Side-chain replacements in a nanobody against a fungal inner membrane protease subunit

The starting design was a nanobody modelled side-on against mitochondrial inner membrane protease subunit 2 from Wallemia ichthyophaga, meeting its strands and loops through the framework and all three CDRs. All structures and binding effects described here were computed, and none was measured in a laboratory.

Target sequence: MKQSVKPLRFLGLLSVSYYFVHNCYSLVSIKGRSMQPSLNPDTNKLSSDILILNKWLPFSHFKHGDIIALRPPDNPNKLAIKRIIGLYGDTINDSYVDRGHCYVQGDETFHSIDSRQYGQISLGTIIGKGIAIVYPFDRLQWLH

Starting nanobody: EVQLVESGGGLVQAGGSLRLSCVASGIIDDDNFLAWYRQPPGNERDWVATIFRGSTFYADSVKGRFTVSRDNAKNTLYLQMNSLEPEDTATYYCWDQEREIWGQGTLVTVSS

Folding the sequences together gives this model.
């Protein structure tokens, strides 16, 4: 009965694959203006940009310019999207960025609460690294 | 190997202006994360400004006085420095994150 064993192995592979994808990647809808013009460039549009996040953070190498999703210190119940401006070894506004930390800013200077207000953040507050815009379809692009 | 060469530094009186240039020996484009840093005498190298794609970012101490810009046709990064103060005295460096290279630096001295 080799056919009966193959359906069970196939279902097991599907379950493992689903668990892996669900834990390593997410889709998030970007709200607000803090990353304009890079994200949500037209405030009059009815739709928001949708990003795919890589949540496999232990294997991620963070670089200057990366877009990240994080839990900000001023509102830890919300997801914030910011850009890395500084990493370990940088001095920004007379403050040295410590190991395991980064300095983040929104691309829209006037509509972002970021490291200018709350300082450097632990890399442990990062939920995921933005890899692509996947919707709306006229804005499909890689972010890195 | 791509190299970065800064120029435009010099002695200027407080309230004056200078424009720094950083010429790359290779192609730069909007996907290069390009930054200016400065090192005051006897101090650590401090971030000044960044240009990346359509966005510019500035340290608090220079916001409103300095402007970073890029001319991709000339492979050149610029820093326009206005309303200079003695505290702006430093060696200014350009940095290309993608290639992990620094320029050799250009000295800016602001006298009172």
């Amino acid at each position: 009965m080799k056919q009966s064993v193959k359906p069970l192995r196939f279902l097991g592979l599907l379950s493992v694959s689903y668990y892996f994808v669900h834990n390593c990647y997410s889709l998030v809808s970007i709200k607000g203006r803090s990353m304009q013009p890079s994200l949500n460039p037209d405030t009059n549009k009815l739709s928001s940009d949708i990003l795919i996040l890589n949540k496999w953070l232990p294997f991620s190498h963070f670089k200057h310019g990366d877009i990240i999703a994080l839990r900000p210190p001023d509102n830890p119940n919300k997801l914030a999207i910011k850009r890395i401006i500084g990493l370990y070894g940088d001095t920004i506004n007379d403050s040295y960025v410590d190991r395991g930390h980064c300095y983040v800013q929104g691309d829209e200077t006037f509509h972002s609460i970021d490291s200018r207000q709350y300082g450097q953040i632990s890399l442990g507050t990062i939920i995921g690294k933005g890899i692509a815009i996947v919707y709306p379809f006229d804005r499909l692009q890689w972010l890195h | 190997e791509v190299q970065l060469v800064e120029s435009g530094g010099g002695l200027v009186q407080a309230g004056g202006s200078l424009r720094l240039s950083c010429v790359a020996s290779g192609i730069i484009d909007d996907d290069n994360f390009l930054a200016w840093y400065r090192q005051p005498p006897g101090n650590e190298r401090d971030w000044v400004a960044t240009i990346f794609r359509g966005s510019t970012f500035y340290a608090d101490s220079v916001k409103g006085r300095f402007t970073v810009s890029r001319d991709n046709a000339k492979n050149t990064l610029y820093l326009q420095m206005n309303s200079l103060e003695p505290e702006d005295t430093a060696t200014y460096y350009c940095w290309d994150q993608e290639r992990e290279i620094w320029g050799q630096g250009t000295l800016v001295t602001v006298s009172s």

Residues are numbered sequentially along each chain, without an antibody numbering scheme. In the binder's framework, W47 lay against target I85 and I92 and made a main-chain hydrogen bond with target T91, while Y37 and D60 hydrogen-bonded to target D90 and N93, respectively. Binder F33 in CDR1 and W95 and Q97 in CDR3 gathered around target H64. CDR2 covered a patch including target R83, I85, Q105 and D107 and reached the target's C-terminus.

The first round made the replacement F52L in CDR2, where the phenylalanine had rested on target G65 and R83. Predicted binding was greatly improved. The leucine touched only R83, so the gain did not come from added contacts; a smaller, more flexible side chain may simply have fitted better beside the arginine. F52L was carried into the parent sequence, the best design so far, on which each new round was built.

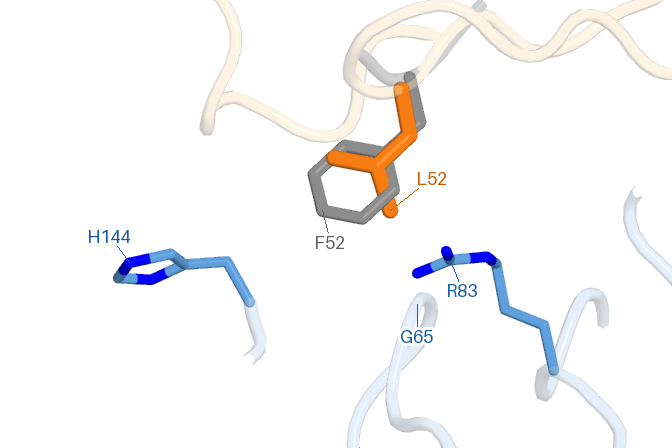
F52L beside target G65, R83 and H144, with the old side chain gray, the new one orange and target residues blue. Each close-up shows one of several predicted models, with close polar atoms joined by dashes; a bond that most other predictions lack is treated as absent in the text.

Round two introduced D31N in CDR1, at an aspartate that lay against target H144. The replacement was expected to enhance affinity and joined the parent sequence. Asparagine made the same contact, leaving the gain unexplained, although removing a charge from a run of aspartates might have eased repulsion within the loop.

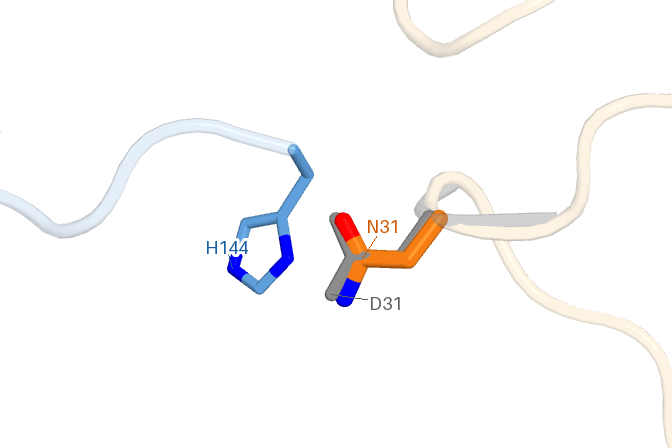
D31N next to target H144.

Next, F57Y added a hydroxyl to the CDR2 ring that sat against target R83, I85, Q105 and D107. This was predicted to be very damaging, and the phenylalanine stayed. Tyrosine hydrogen-bonded to R83 and D107, but binder S55 lost its bond to target D107, and binder F33 lost a contact with target I85. The new bonds probably did not repay the cost of burying a hydroxyl and disturbing its neighbours.

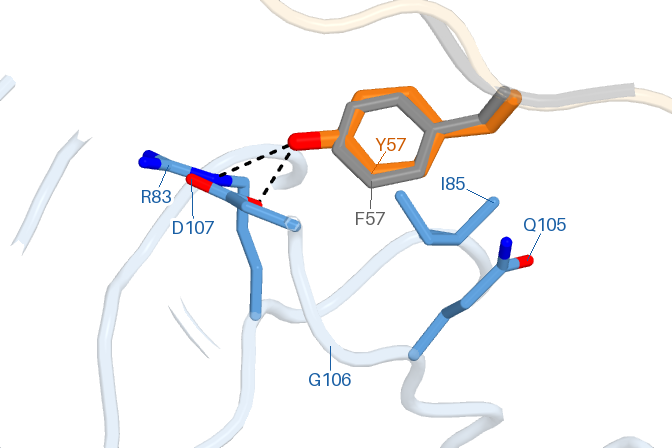
F57Y among target R83, I85, Q105 and D107.

In round four, S55L replaced the CDR2 serine that touched and hydrogen-bonded to target D107. Predicted binding improved, and the parent sequence became D31N/F52L/S55L. Leucine gave up the hydrogen bond but stayed against D107 and reached target P37, suggesting that nonpolar contact with the proline was worth more. Elsewhere, binder R53 gained a bond to the backbone of target H144 and came close to target R83, while binder L52 shed a contact it had picked up with target G65.

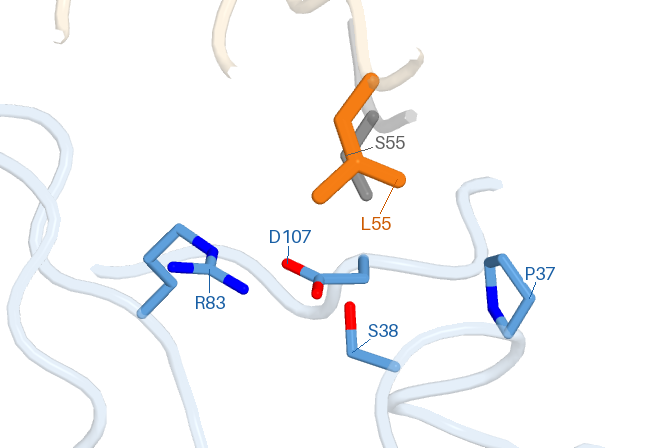
S55L near target P37, S38, R83 and D107.

L55I then exchanged that leucine, lying on target P37 and D107, for its isomer. Predicted binding was essentially unchanged, so leucine was retained. Isoleucine touched the same residues, which suggested that the position of the branch mattered little. Binder R53 lost its bond to target H144 and its proximity to target R83, with no evident net cost.

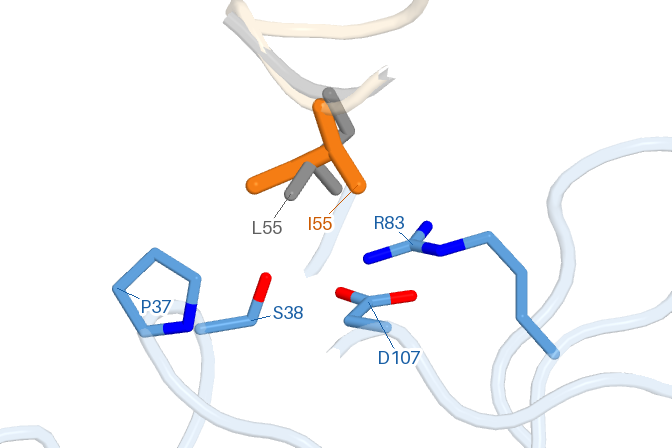
L55I near target P37, S38, R83 and D107.

Round six tried F57I, putting an aliphatic side chain where the ring had spanned target R83, I85, Q105 and D107. It was expected to reduce affinity sharply and was dropped. Isoleucine reached only I85, and contacts also disappeared between binder Y37 and target D90 and between binder L55 and target P37. The broad ring apparently helped to seat more of the nanobody than its own loop.

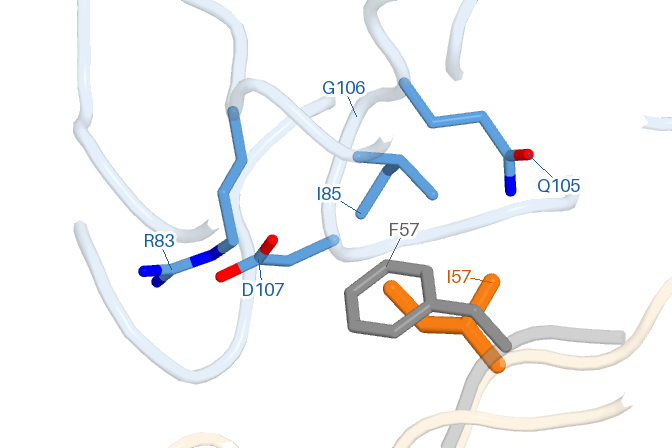
F57I among target R83, I85, Q105 and D107.

With L55V, the binder side chain touching target P37 and D107 became one carbon smaller. The replacement was predicted to be tolerated, without an advantage that would change the parent sequence. Valine still reached both residues, and binder R53 lost the same contacts as with isoleucine. A small aliphatic group seemed sufficient here.

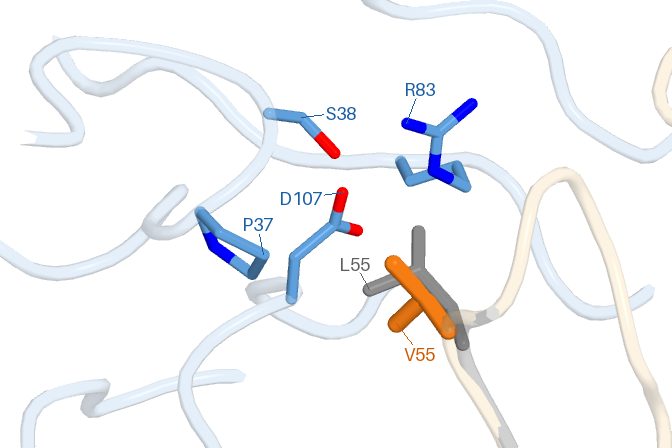
L55V near target P37, S38, R83 and D107.

Round eight made R53F in CDR2. The arginine had hydrogen-bonded to the backbone of target H144 while sitting near the like charge of target R83. Predicted binding fell steeply, and arginine was kept. The variant could not be placed reliably on the target, so its contacts were unknown. A rigid hydrophobic ring may have been ill suited to this polar spot.

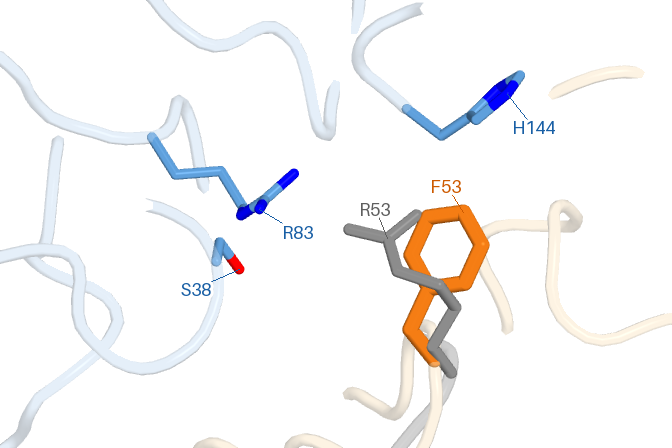
R53F laid onto the parent's pose, with target S38, R83 and H144.

F57L placed leucine where the binder's phenylalanine met target R83, I85, Q105 and D107. The change was predicted to be severely damaging and was discarded. Like isoleucine, leucine held only I85. Binder L55 gained contact with target R83, but L52 lost it, and binder Y37 and R53 each lost an interaction too. Hydrophobicity alone seemed unable to substitute for a flat ring, which can lie along arginine and glutamine side chains.

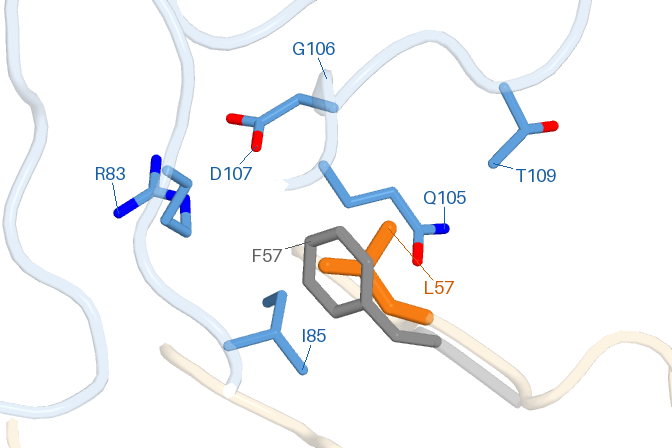
F57L among target R83, I85, Q105, D107 and T109.

Round ten moved to CDR3 with W95S, at a tryptophan that leaned on target H64. Predicted binding was greatly reduced, and the parent sequence stood. Serine made no lasting contact with the target, presumably because it was too short to replace the indole surface against the histidine.

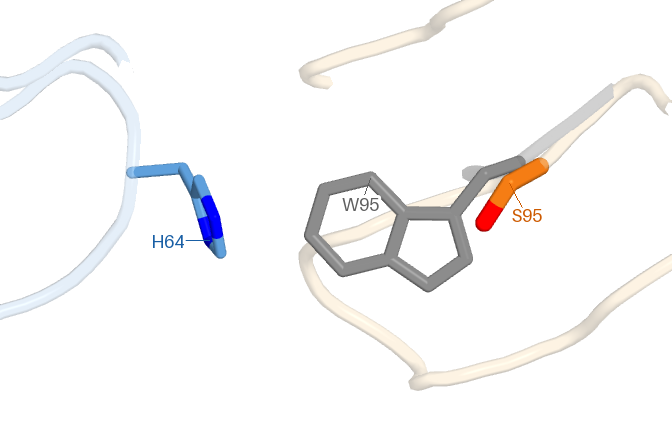
W95S next to target H64.

L55Y put a phenol in place of the binder leucine on target P37 and D107. Affinity was expected to drop markedly, so the replacement was not kept. Tyrosine preserved both contacts and added target S38, hydrogen-bonding to its side chain and backbone, while binder R53 lost its bond to target H144. That bond had also gone in the tolerated isoleucine and valine variants, making the ring's bulk or the burial of its hydroxyl a likelier cause.

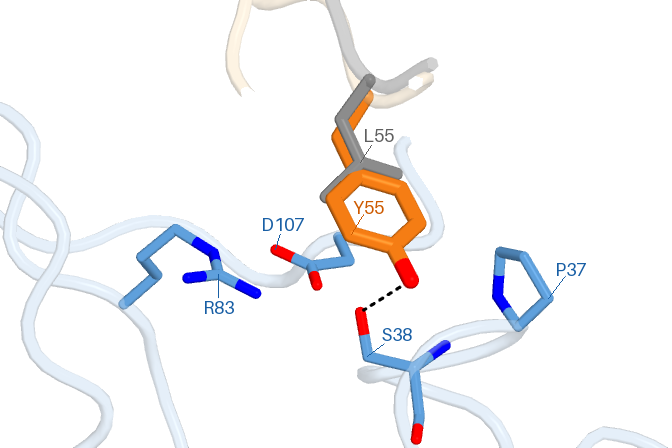
L55Y near target P37, S38, R83 and D107.

In round twelve, F33G removed the CDR1 side chain that covered target H64 and G65. This was predicted to be highly damaging and was set aside. Glycine had no persistent contact with the target, and binder R53 again let go of target H144. The missing ring probably left a gap, and glycine may also have loosened the loop.

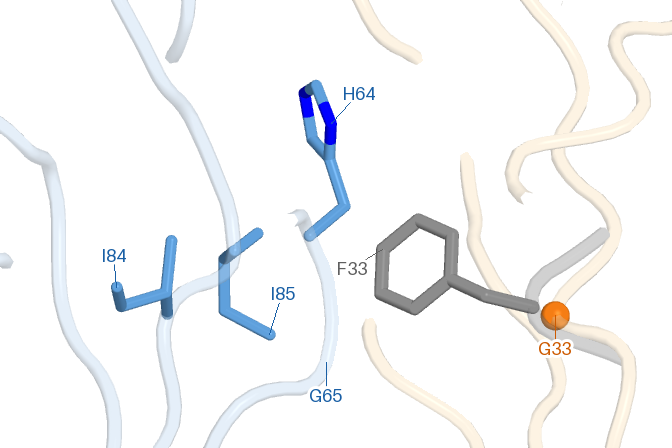
F33G beside target H64, G65, I84 and I85.

F33M exchanged the same ring on target H64 and G65 for a flexible nonpolar chain. Predicted binding was reduced, though less than with glycine, and phenylalanine remained. Methionine reached both residues, while binder Y37 no longer rested against target D90. It probably filled much of the space without reproducing the ring's rigid face.

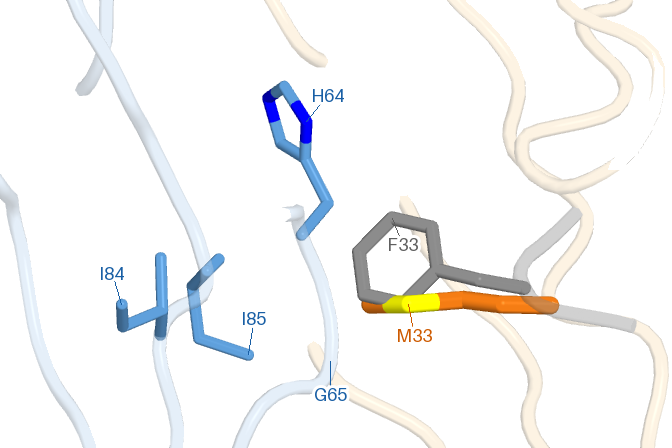
F33M beside target H64, G65, I84 and I85.

Round fourteen tested F33T, a short, branched replacement for the phenylalanine over target H64 and G65. It was expected to reduce affinity substantially and was not adopted. Threonine touched only H64; binder L52 took up contact with G65, and binder R53 lost its bond to target H144. Together, the variants at position 33 suggested a need for a large nonpolar side chain.

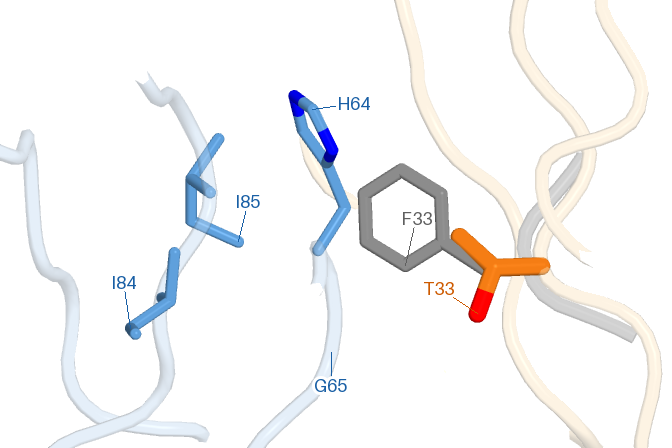
F33T beside target H64, G65, I84 and I85.

R53N substituted a neutral amide for the binder arginine that bonded to target H144 near target R83. Predicted binding stayed about level, and the parent sequence kept arginine. Asparagine preserved the bond to the H144 backbone and removed the like-charge pairing. Considered alongside R53F, this suggested that polarity mattered more here than charge.

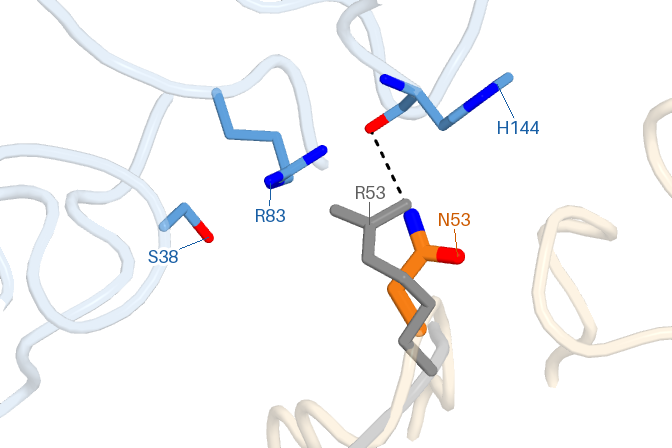
R53N with target S38, R83 and H144.

In round sixteen, L55F gave a plain aromatic ring to the binder position touching target P37 and D107. The replacement was predicted to be damaging, though less so than tyrosine, and leucine stayed. Phenylalanine touched both residues and target S38, while binder R53 lost its bond to target H144. Both rings had thus made extra contacts yet fared worse, consistent with crowding near S38.

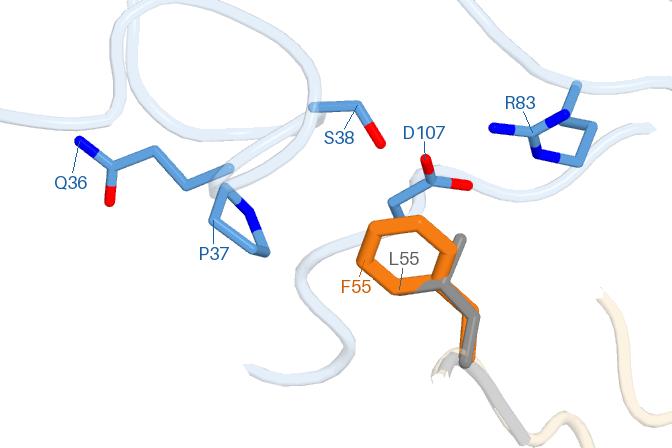
L55F near target Q36, P37, S38, R83 and D107.

The best design overall was D31N/F52L/S55L. Its predicted binding was greatly improved over the starting nanobody, and its interface was modelled with confidence.

Final nanobody: EVQLVESGGGLVQAGGSLRLSCVASGIIDDNNFLAWYRQPPGNERDWVATILRGLTFYADSVKGRFTVSRDNAKNTLYLQMNSLEPEDTATYYCWDQEREIWGQGTLVTVSS

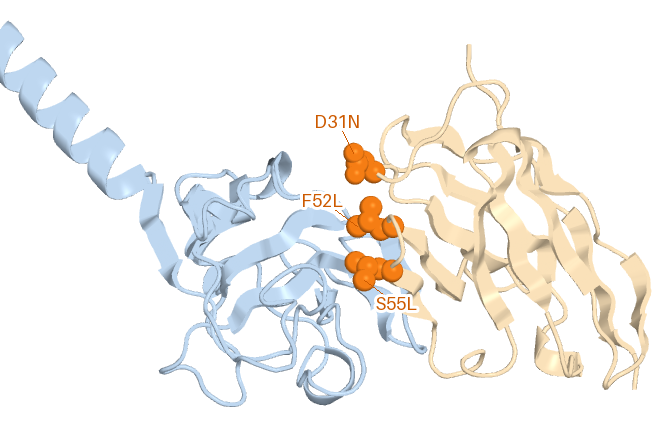
The whole final complex, with the target pale blue, the binder pale orange and the side chains of D31N/F52L/S55L as orange spheres.

For this target, the predictions favored a binder with phenylalanine at 57, spanning target R83, I85, Q105 and D107, and with the large aromatic residues F33 and W95 against target H64. Binder Y37, W47 and D60 supplied framework contacts in both the starting and final designs, but were never varied. Elsewhere on the binder, the predictions preferred leucine to phenylalanine at 52, asparagine to aspartate at 31, a polar arginine or asparagine at 53, and leucine, isoleucine or valine at 55 to meet target P37. They disfavored rings at 53 and 55, smaller side chains at 33, 57 and 95, and tyrosine at 55 or 57, even though it added hydrogen bonds.